Side-chain preferences of a minibinder against a type III secretion system chaperone

An aspartate, charged and able to accept hydrogen bonds, lies among valine, leucine and aromatic side chains on a surface built largely from β-strands. This site belongs to a type III secretion system chaperone from Pseudomonadota, the target of an 81-residue minibinder.

Target sequence: MHTFRELVAQLGAGLAIPDMEADEDGYVALDMDGHIIHLQEDAGAGVIVLYAVLQEIEEARLLEVCARLLTANAFWHETGGATLALDEVTGHVLLCRAVALNGLDMAGLETALGDFADAAAHWAGWLASVNDGGALYDEDGGPAIRDFASIEAGLA

Starting binder sequence: QNNPNGVIIVASDNEDESEEERFLFSYITFLPRLYFKYGIYPGPDEEESEELEQLSEEDRERLKEFQKEFRELREERRRRQ

This is the structural model for those sequences.
Amino acid sequence: MHTFRELVAQLGAGLAIPDMEADEDGYVALDMDGHIIHLQEDAGAGVIVLYAVLQEIEEARLLEVCARLLTANAFWHETGGATLALDEVTGHVLLCRAVALNGLDMAGLETALGDFADAAAHWAGWLASVNDGGALYDEDGGPAIRDFASIEAGLA
Amino acid sequence: QNNPNGVIIVASDNEDESEEERFLFSYITFLPRLYFKYGIYPGPDEEESEELEQLSEEDRERLKEFQKEFRELREERRRRQ
């Protein structure tokens, strides 16, 4: 059984980051290829919370972007097990995931971090594109379901 | 400057990063720590909630500084429009 602090030290050694240590509140942050991944122990819930701060959403597109992020969250099919969220204070998109500590070893933590970092990189790139006027969905189409206007017209 | 306890890297170091972006990063790094420590996630205009009484004096002062600076930034952004 590994404590969070022990896992962080092992992770630091594997990344060649000397003296990597969670702070007194069970928190540490890593720069993984330009994406900052935050690790926060939640001892009461028995998890490590991973989170990343992504860009703000362009105000003119806020509603449609949030709707798209919700479709990505369905069964976590586009997030690699993480959840896309909106920070209500600053308007940034967040990516979050809880990882159980029970039974977790360094290999498990490394896998979770890699998957999470990949999702963070993907959605950061997606947000940059969308904030620059890009499409919400690929040219090959959106999700299999209709948009809300089509659903209303087609199902009535 | 010397922070031996492993808040590590906060060096968000995109060379194109503005002072505004550095401030926002600091603020949104602080807010989740309040949430996990106290169970609260206060907005920038929420200065006198009863929930804030549970914060340590140090965390309350830090929060007030972030909130004030964020309100100033929000107002400055409106003037640019």

All structures and binding effects described here came from computation rather than experiment.

At the start, the binder's first helix lay across the target's strands, with Ile28 against that aspartate, target Asp87. The loops on either side of this helix, and the third helix, supplied further contacts. Each step altered the working design, the best found up to that point, and was judged against it.

1. Changing Phe36 to Met in the first helix was predicted to impair binding severely. The ring had rested against target Gln40 and Val49, and with methionine the binder could not be placed reliably. A flexible chain probably could not replace the broad, rigid aromatic surface.

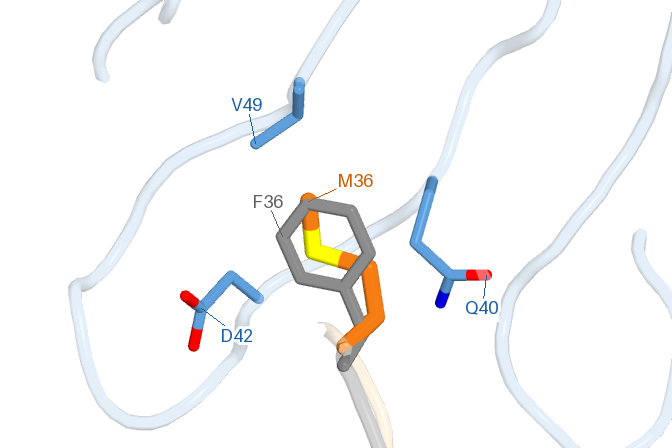
Phe36 to Met, with the old side chain in gray, the new in orange, and target Gln40, Asp42 and Val49 in blue. Only one of the repeated predictions is pictured each time, with dashes for its possible hydrogen bonds; the discussion ignores those that don't recur across predictions.

2. With Pro42 to Glu, in the loop after the first helix, predicted affinity decreased. Proline had only grazed target Val89, yet the variant had no dependable bound arrangement. So light a contact hardly explains the loss; proline may have held the loop in shape.

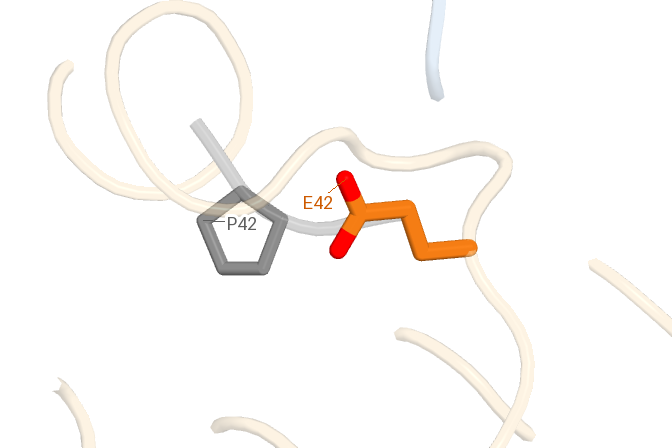
Pro42 to Glu, with the variant superimposed on the earlier design's pose.

3. Phe25 to Thr, in the first helix, was predicted to improve binding and was carried forward. Phenylalanine had lain against target Ile36 and His38, whereas threonine made no lasting contact. Losing contacts does not itself account for a gain, although the bulky ring may have fitted awkwardly.

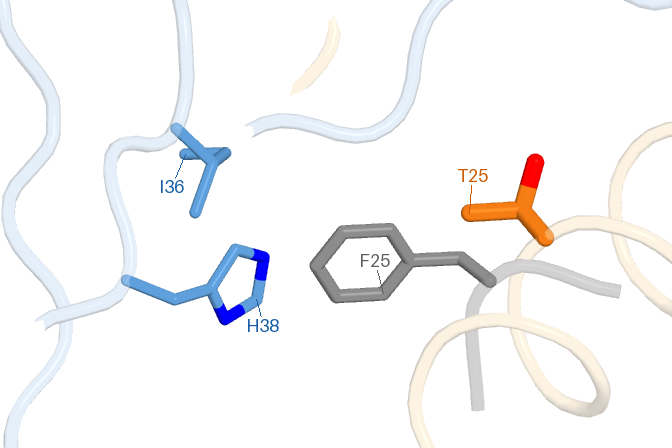
Phe25 to Thr, beside target Ile36 and His38.

4. Ile28 to Asp was expected to give a weaker binder. Isoleucine had packed against target Val53, Asp87 and Leu94; aspartate instead met target Thr90 and His92, hydrogen-bonding to the latter. That bond apparently did not repay the loss of nonpolar packing and the placement of a second negative charge near target Asp87.

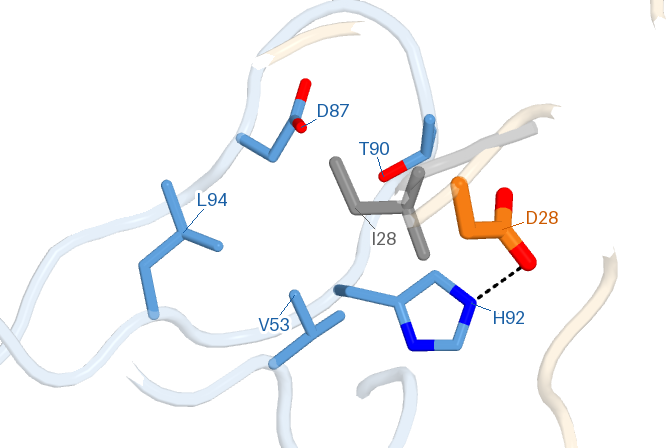
Ile28 to Asp, among target Val53, Asp87, Thr90, His92 and Leu94.

5. Arg33 to Phe, also in the first helix, decreased predicted affinity. Arginine had formed salt bridges with target Asp23 and Asp25 and leaned on target Tyr27. Phenylalanine merely brushed Asp25, with which binder Lys37 also lost contact. This acidic patch seemed to need a positive partner.

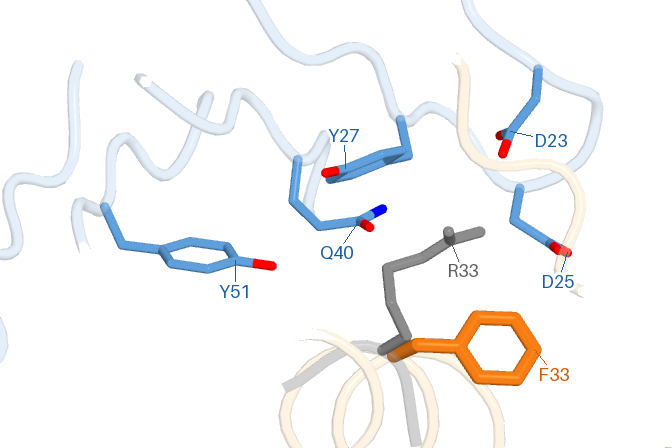
Arg33 to Phe, near target Asp23, Asp25 and Tyr27.

6. Pro32 to Tyr increased predicted affinity and entered the working design. Proline had contacted target Tyr51; tyrosine kept that contact, reached target Leu94 and hydrogen-bonded to target Asp87. Other contacts shifted, with binder Thr29 gaining target His38 and binder Ile28 exchanging target Leu94 for Thr90. Fuller packing and the removal of a proline from the helix could both have helped.

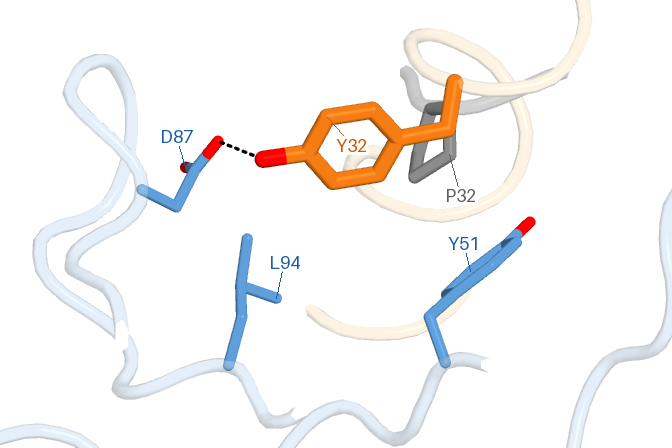
Pro32 to Tyr, with target Tyr51, Asp87 and Leu94.

7. Arg33 to Leu was predicted to impair binding. Leucine rested on target Asp25, but both salt bridges and the position's contact with target Tyr27 disappeared. An aliphatic replacement thus failed like the aromatic one, strengthening the inference that charge mattered here.

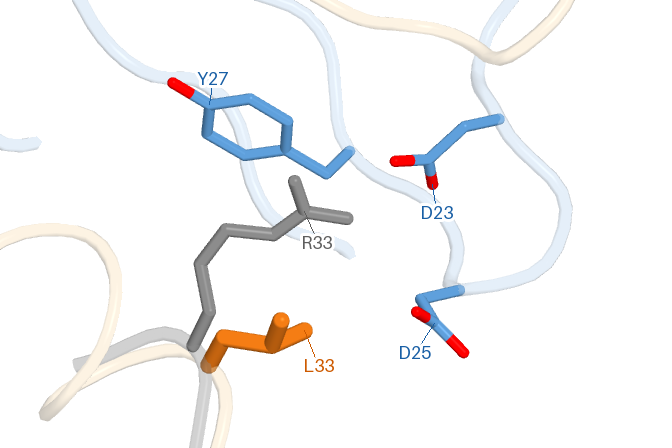
Arg33 to Leu, beside target Asp23, Asp25 and Tyr27.

8. The variant carrying Leu24 to Ile, in the first helix, was expected to be a weaker binder. Both isomers packed against target His92, although binder Phe70 lost its contact with target Val89. The local contacts left the result unexplained; isoleucine's branch near the backbone may suit this helical position less well.

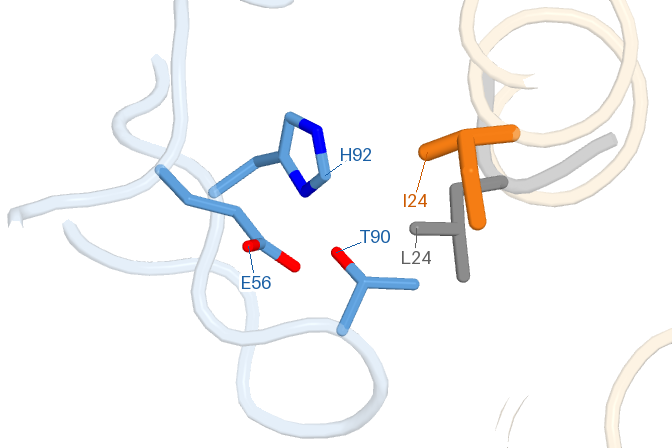
Leu24 to Ile, with target Glu56, Thr90 and His92.

9. Thr29 to Val left predicted affinity about the same and was not adopted. These similarly shaped side chains both met target His38 from the first helix, suggesting that the hydroxyl was dispensable. Binder Ile28 lost contact with target Asp87 at no evident cost.

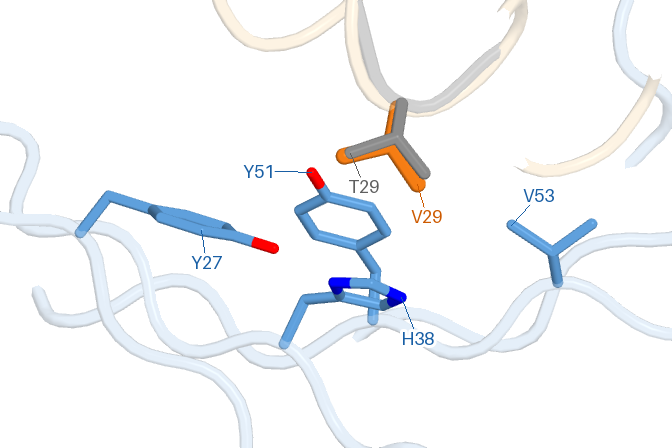
Thr29 to Val, among target Tyr27, His38, Tyr51 and Val53.

10. Val7 to Thr, in the amino-terminal loop, was predicted to make little difference to binding, and valine stayed. Its packing against target Tyr27 gave way to glancing contacts with target Tyr27 and Ala29, while binder Phe70 parted from target Val89. Neither lost contact appeared to contribute much.

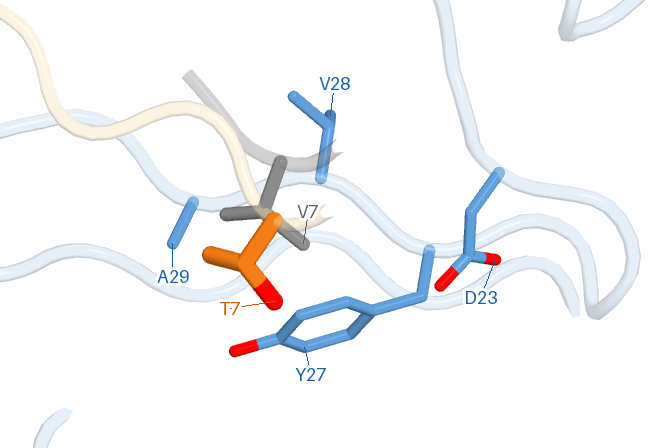
Val7 to Thr, near target Asp23, Tyr27, Val28 and Ala29.

11. With Thr29 to Ser, predicted affinity decreased. Where threonine had sat against target His38, serine only skimmed that residue and target Tyr51. Since valine had been tolerated, the useful feature was probably the branched shape, including the methyl group that serine lacks.

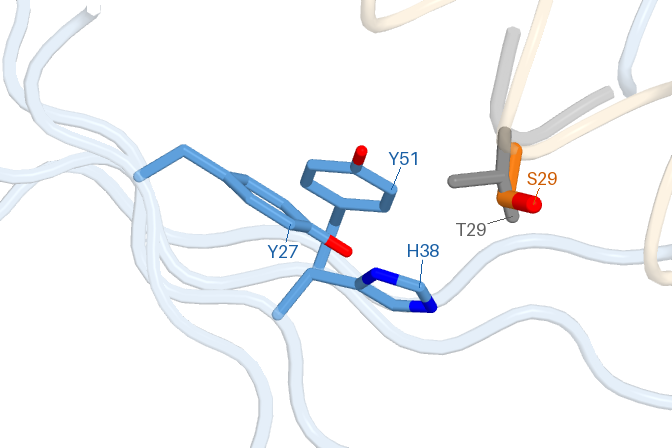
Thr29 to Ser, with target Tyr27, His38 and Tyr51.

12. Ile9 to Tyr, Val10 to Gly, Asp13 to Ala and Tyr32 to Ile were together predicted to improve binding, and all four were retained. In the amino-terminal loop, Ile9 had made no stable contact, but Tyr9 settled against target Ile17, Met20 and Val28. Its backbone also hydrogen-bonded to that of target Ala29 and Asp31, much as adjacent strands pair, and binder Ile8 gained target Ile36. Binder position 10 remained in marginal contact and position 13 stayed unengaged. In the helix, Ile32 preserved the packing against target Tyr51 and Leu94 without the hydrogen bond to Asp87. The newly anchored loop was a plausible source of the gain, but no single change could be credited.

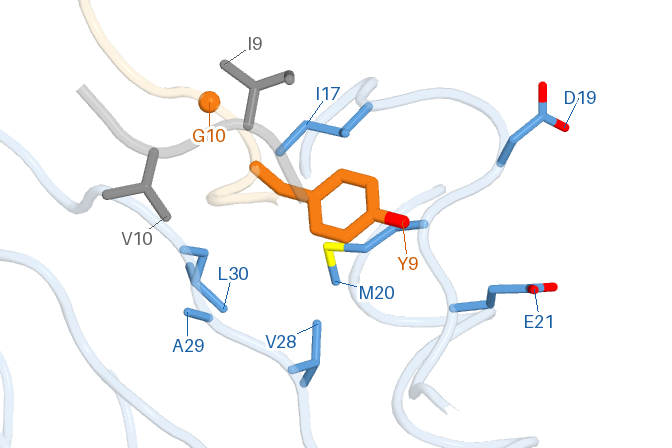
Ile9 to Tyr and Val10 to Gly, with target residues including Ile17, Met20, Val28 and Ala29.

13. Thr29 to Val, repeated in the new working design, again left predicted affinity essentially unchanged. Valine kept the contact with target His38 and added one with target Tyr27, which evidently brought little. Threonine remained.

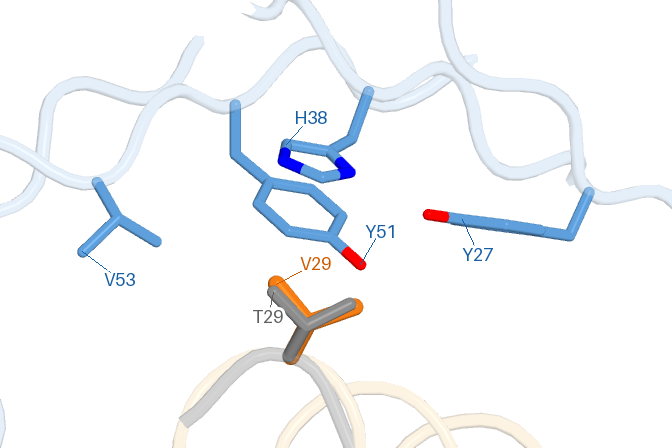
Thr29 to Val, beside target Tyr27, His38, Tyr51 and Val53.

14. Gly43 to Gln, in the loop after the first helix, was expected to give a binder of similar strength and was not kept. A faint contact with target Val89 was replaced by a hydrogen bond to target Glu88. Competition from water may have limited that bond's value.

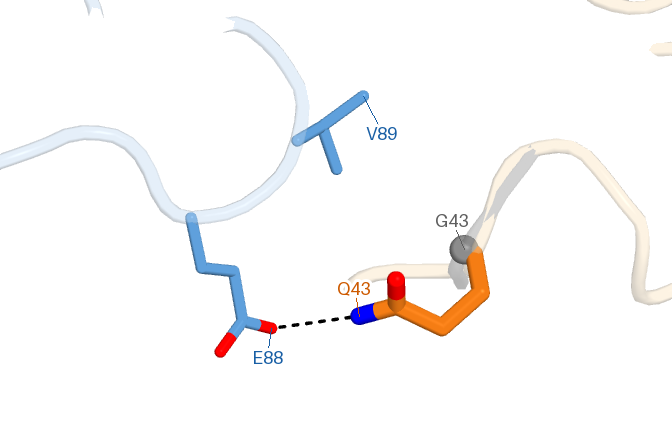
Gly43 to Gln, near target Glu88 and Val89.

15. Ile8 to Val had no appreciable effect on predicted affinity, so isoleucine stayed. Both loop residues lay against target Ala29, Leu30, Asp31 and Ile36, and the smaller branched side chain apparently covered this patch adequately.

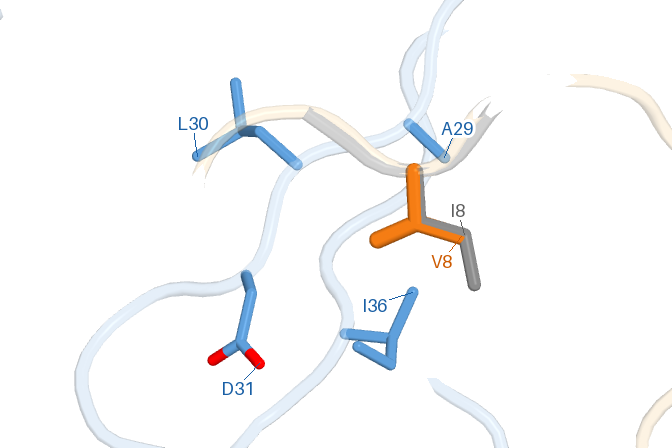
Ile8 to Val, with target Ala29, Leu30, Asp31 and Ile36.

16. Val7 to Thr, now tested in the altered loop, was predicted neither to improve nor to impair binding and was set aside. Either residue only grazed target Ala29, consistent with a peripheral position. Binder Phe70 gained a contact with target Thr90 without apparent benefit.

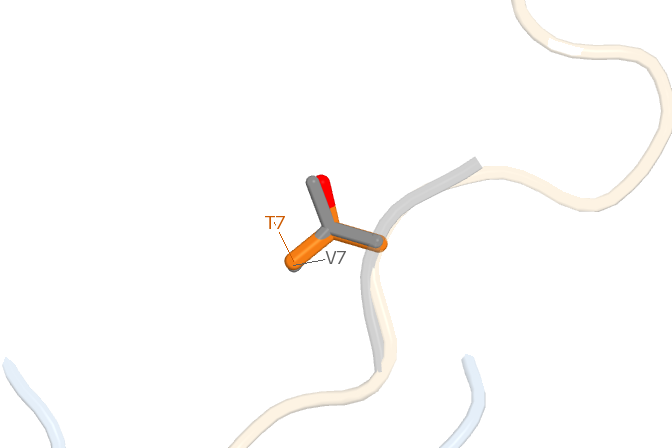
Val7 to Thr in the binder, seen close up.

17. Ala11 to Thr, Pro42 to Ile, Phe70 to Ile and Arg77 to Ala jointly caused a large decrease in predicted affinity. The third helix lost both the salt bridge from Arg77 to target Glu56 and the light contacts of Phe70 with target Val89 and Thr90. In the binder's loops, position 42 ceased to brush target Val89, while position 11 still skimmed target Asp31. The salt bridge was the clearest loss, but replacing Pro42 had already proved unfavorable in step 2, and the effects could not be separated.

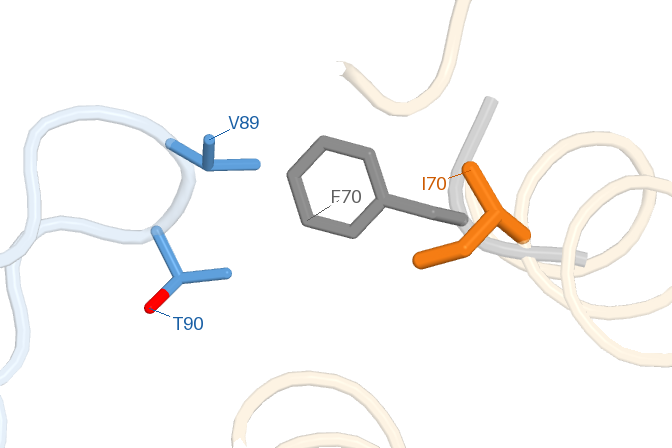
Phe70 to Ile, with target Val89 and Thr90.

18. The combination of Asn3 to Ser, Gly10 to Val, Thr29 to Pro and Pro44 to Glu was expected to be a much weaker binder. Val10 packed along target Ala29 to Asp31, where glycine had made little contact, and took over the backbone bond from binder Tyr9 to target Ala29. Binder Ile8 lost target Ala29 and Ile36, while Ser3 and nearby binder residues newly approached target Leu15, suggesting that the loop had slipped. Binder Pro29 still met target His38 but may have strained the helix, and binder Glu44 retained little of proline's contact with target Val89. Any of these changes could have contributed.

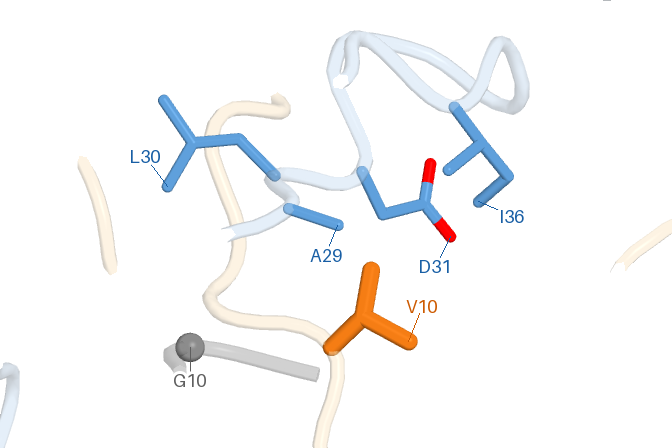
Gly10 to Val beside target Ala29, Leu30, Asp31 and Ile36, with the old binder superimposed on the new pose.

The best design overall was that of step 12, which was expected to be a far stronger binder than the starting sequence. Its net changes were Ile9 to Tyr, Val10 to Gly, Asp13 to Ala, Phe25 to Thr and Pro32 to Ile.

Final binder sequence: QNNPNGVIYGASANEDESEEERFLTSYITFLIRLYFKYGIYPGPDEEESEELEQLSEEDRERLKEFQKEFRELREERRRRQ

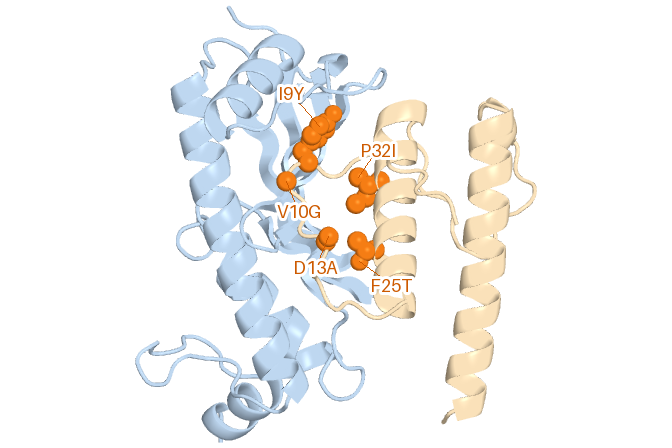
The final complex, with the target in pale blue, the binder in pale orange and side chains that differ from the start as orange spheres.

The predictions favored a largely nonpolar helical face against the target's strands: binder Leu24 on target His92, Ile28 on Val53, threonine or valine at 29 on His38, a substantial side chain at 32 on Tyr51 and Leu94, and Phe36 on Gln40 and Val49. Binder Arg33 and Lys37 complemented the acidic patch at target Asp23 and Asp25, and binder Arg77, never changed alone, paired with target Glu56. The favored amino-terminal loop had isoleucine or valine at 8 and Tyr9 on a hydrophobic patch, with its backbone bonded to the target's strand. Binder Tyr41 hydrogen-bonded to target Asp87, although its importance went untested. In the binder, the predictions argued against an acid at 28, hydrophobic replacements for Arg33, methionine at 36, serine at 29, isoleucine at 24, phenylalanine at 25, proline at 32 and the loss of Pro42.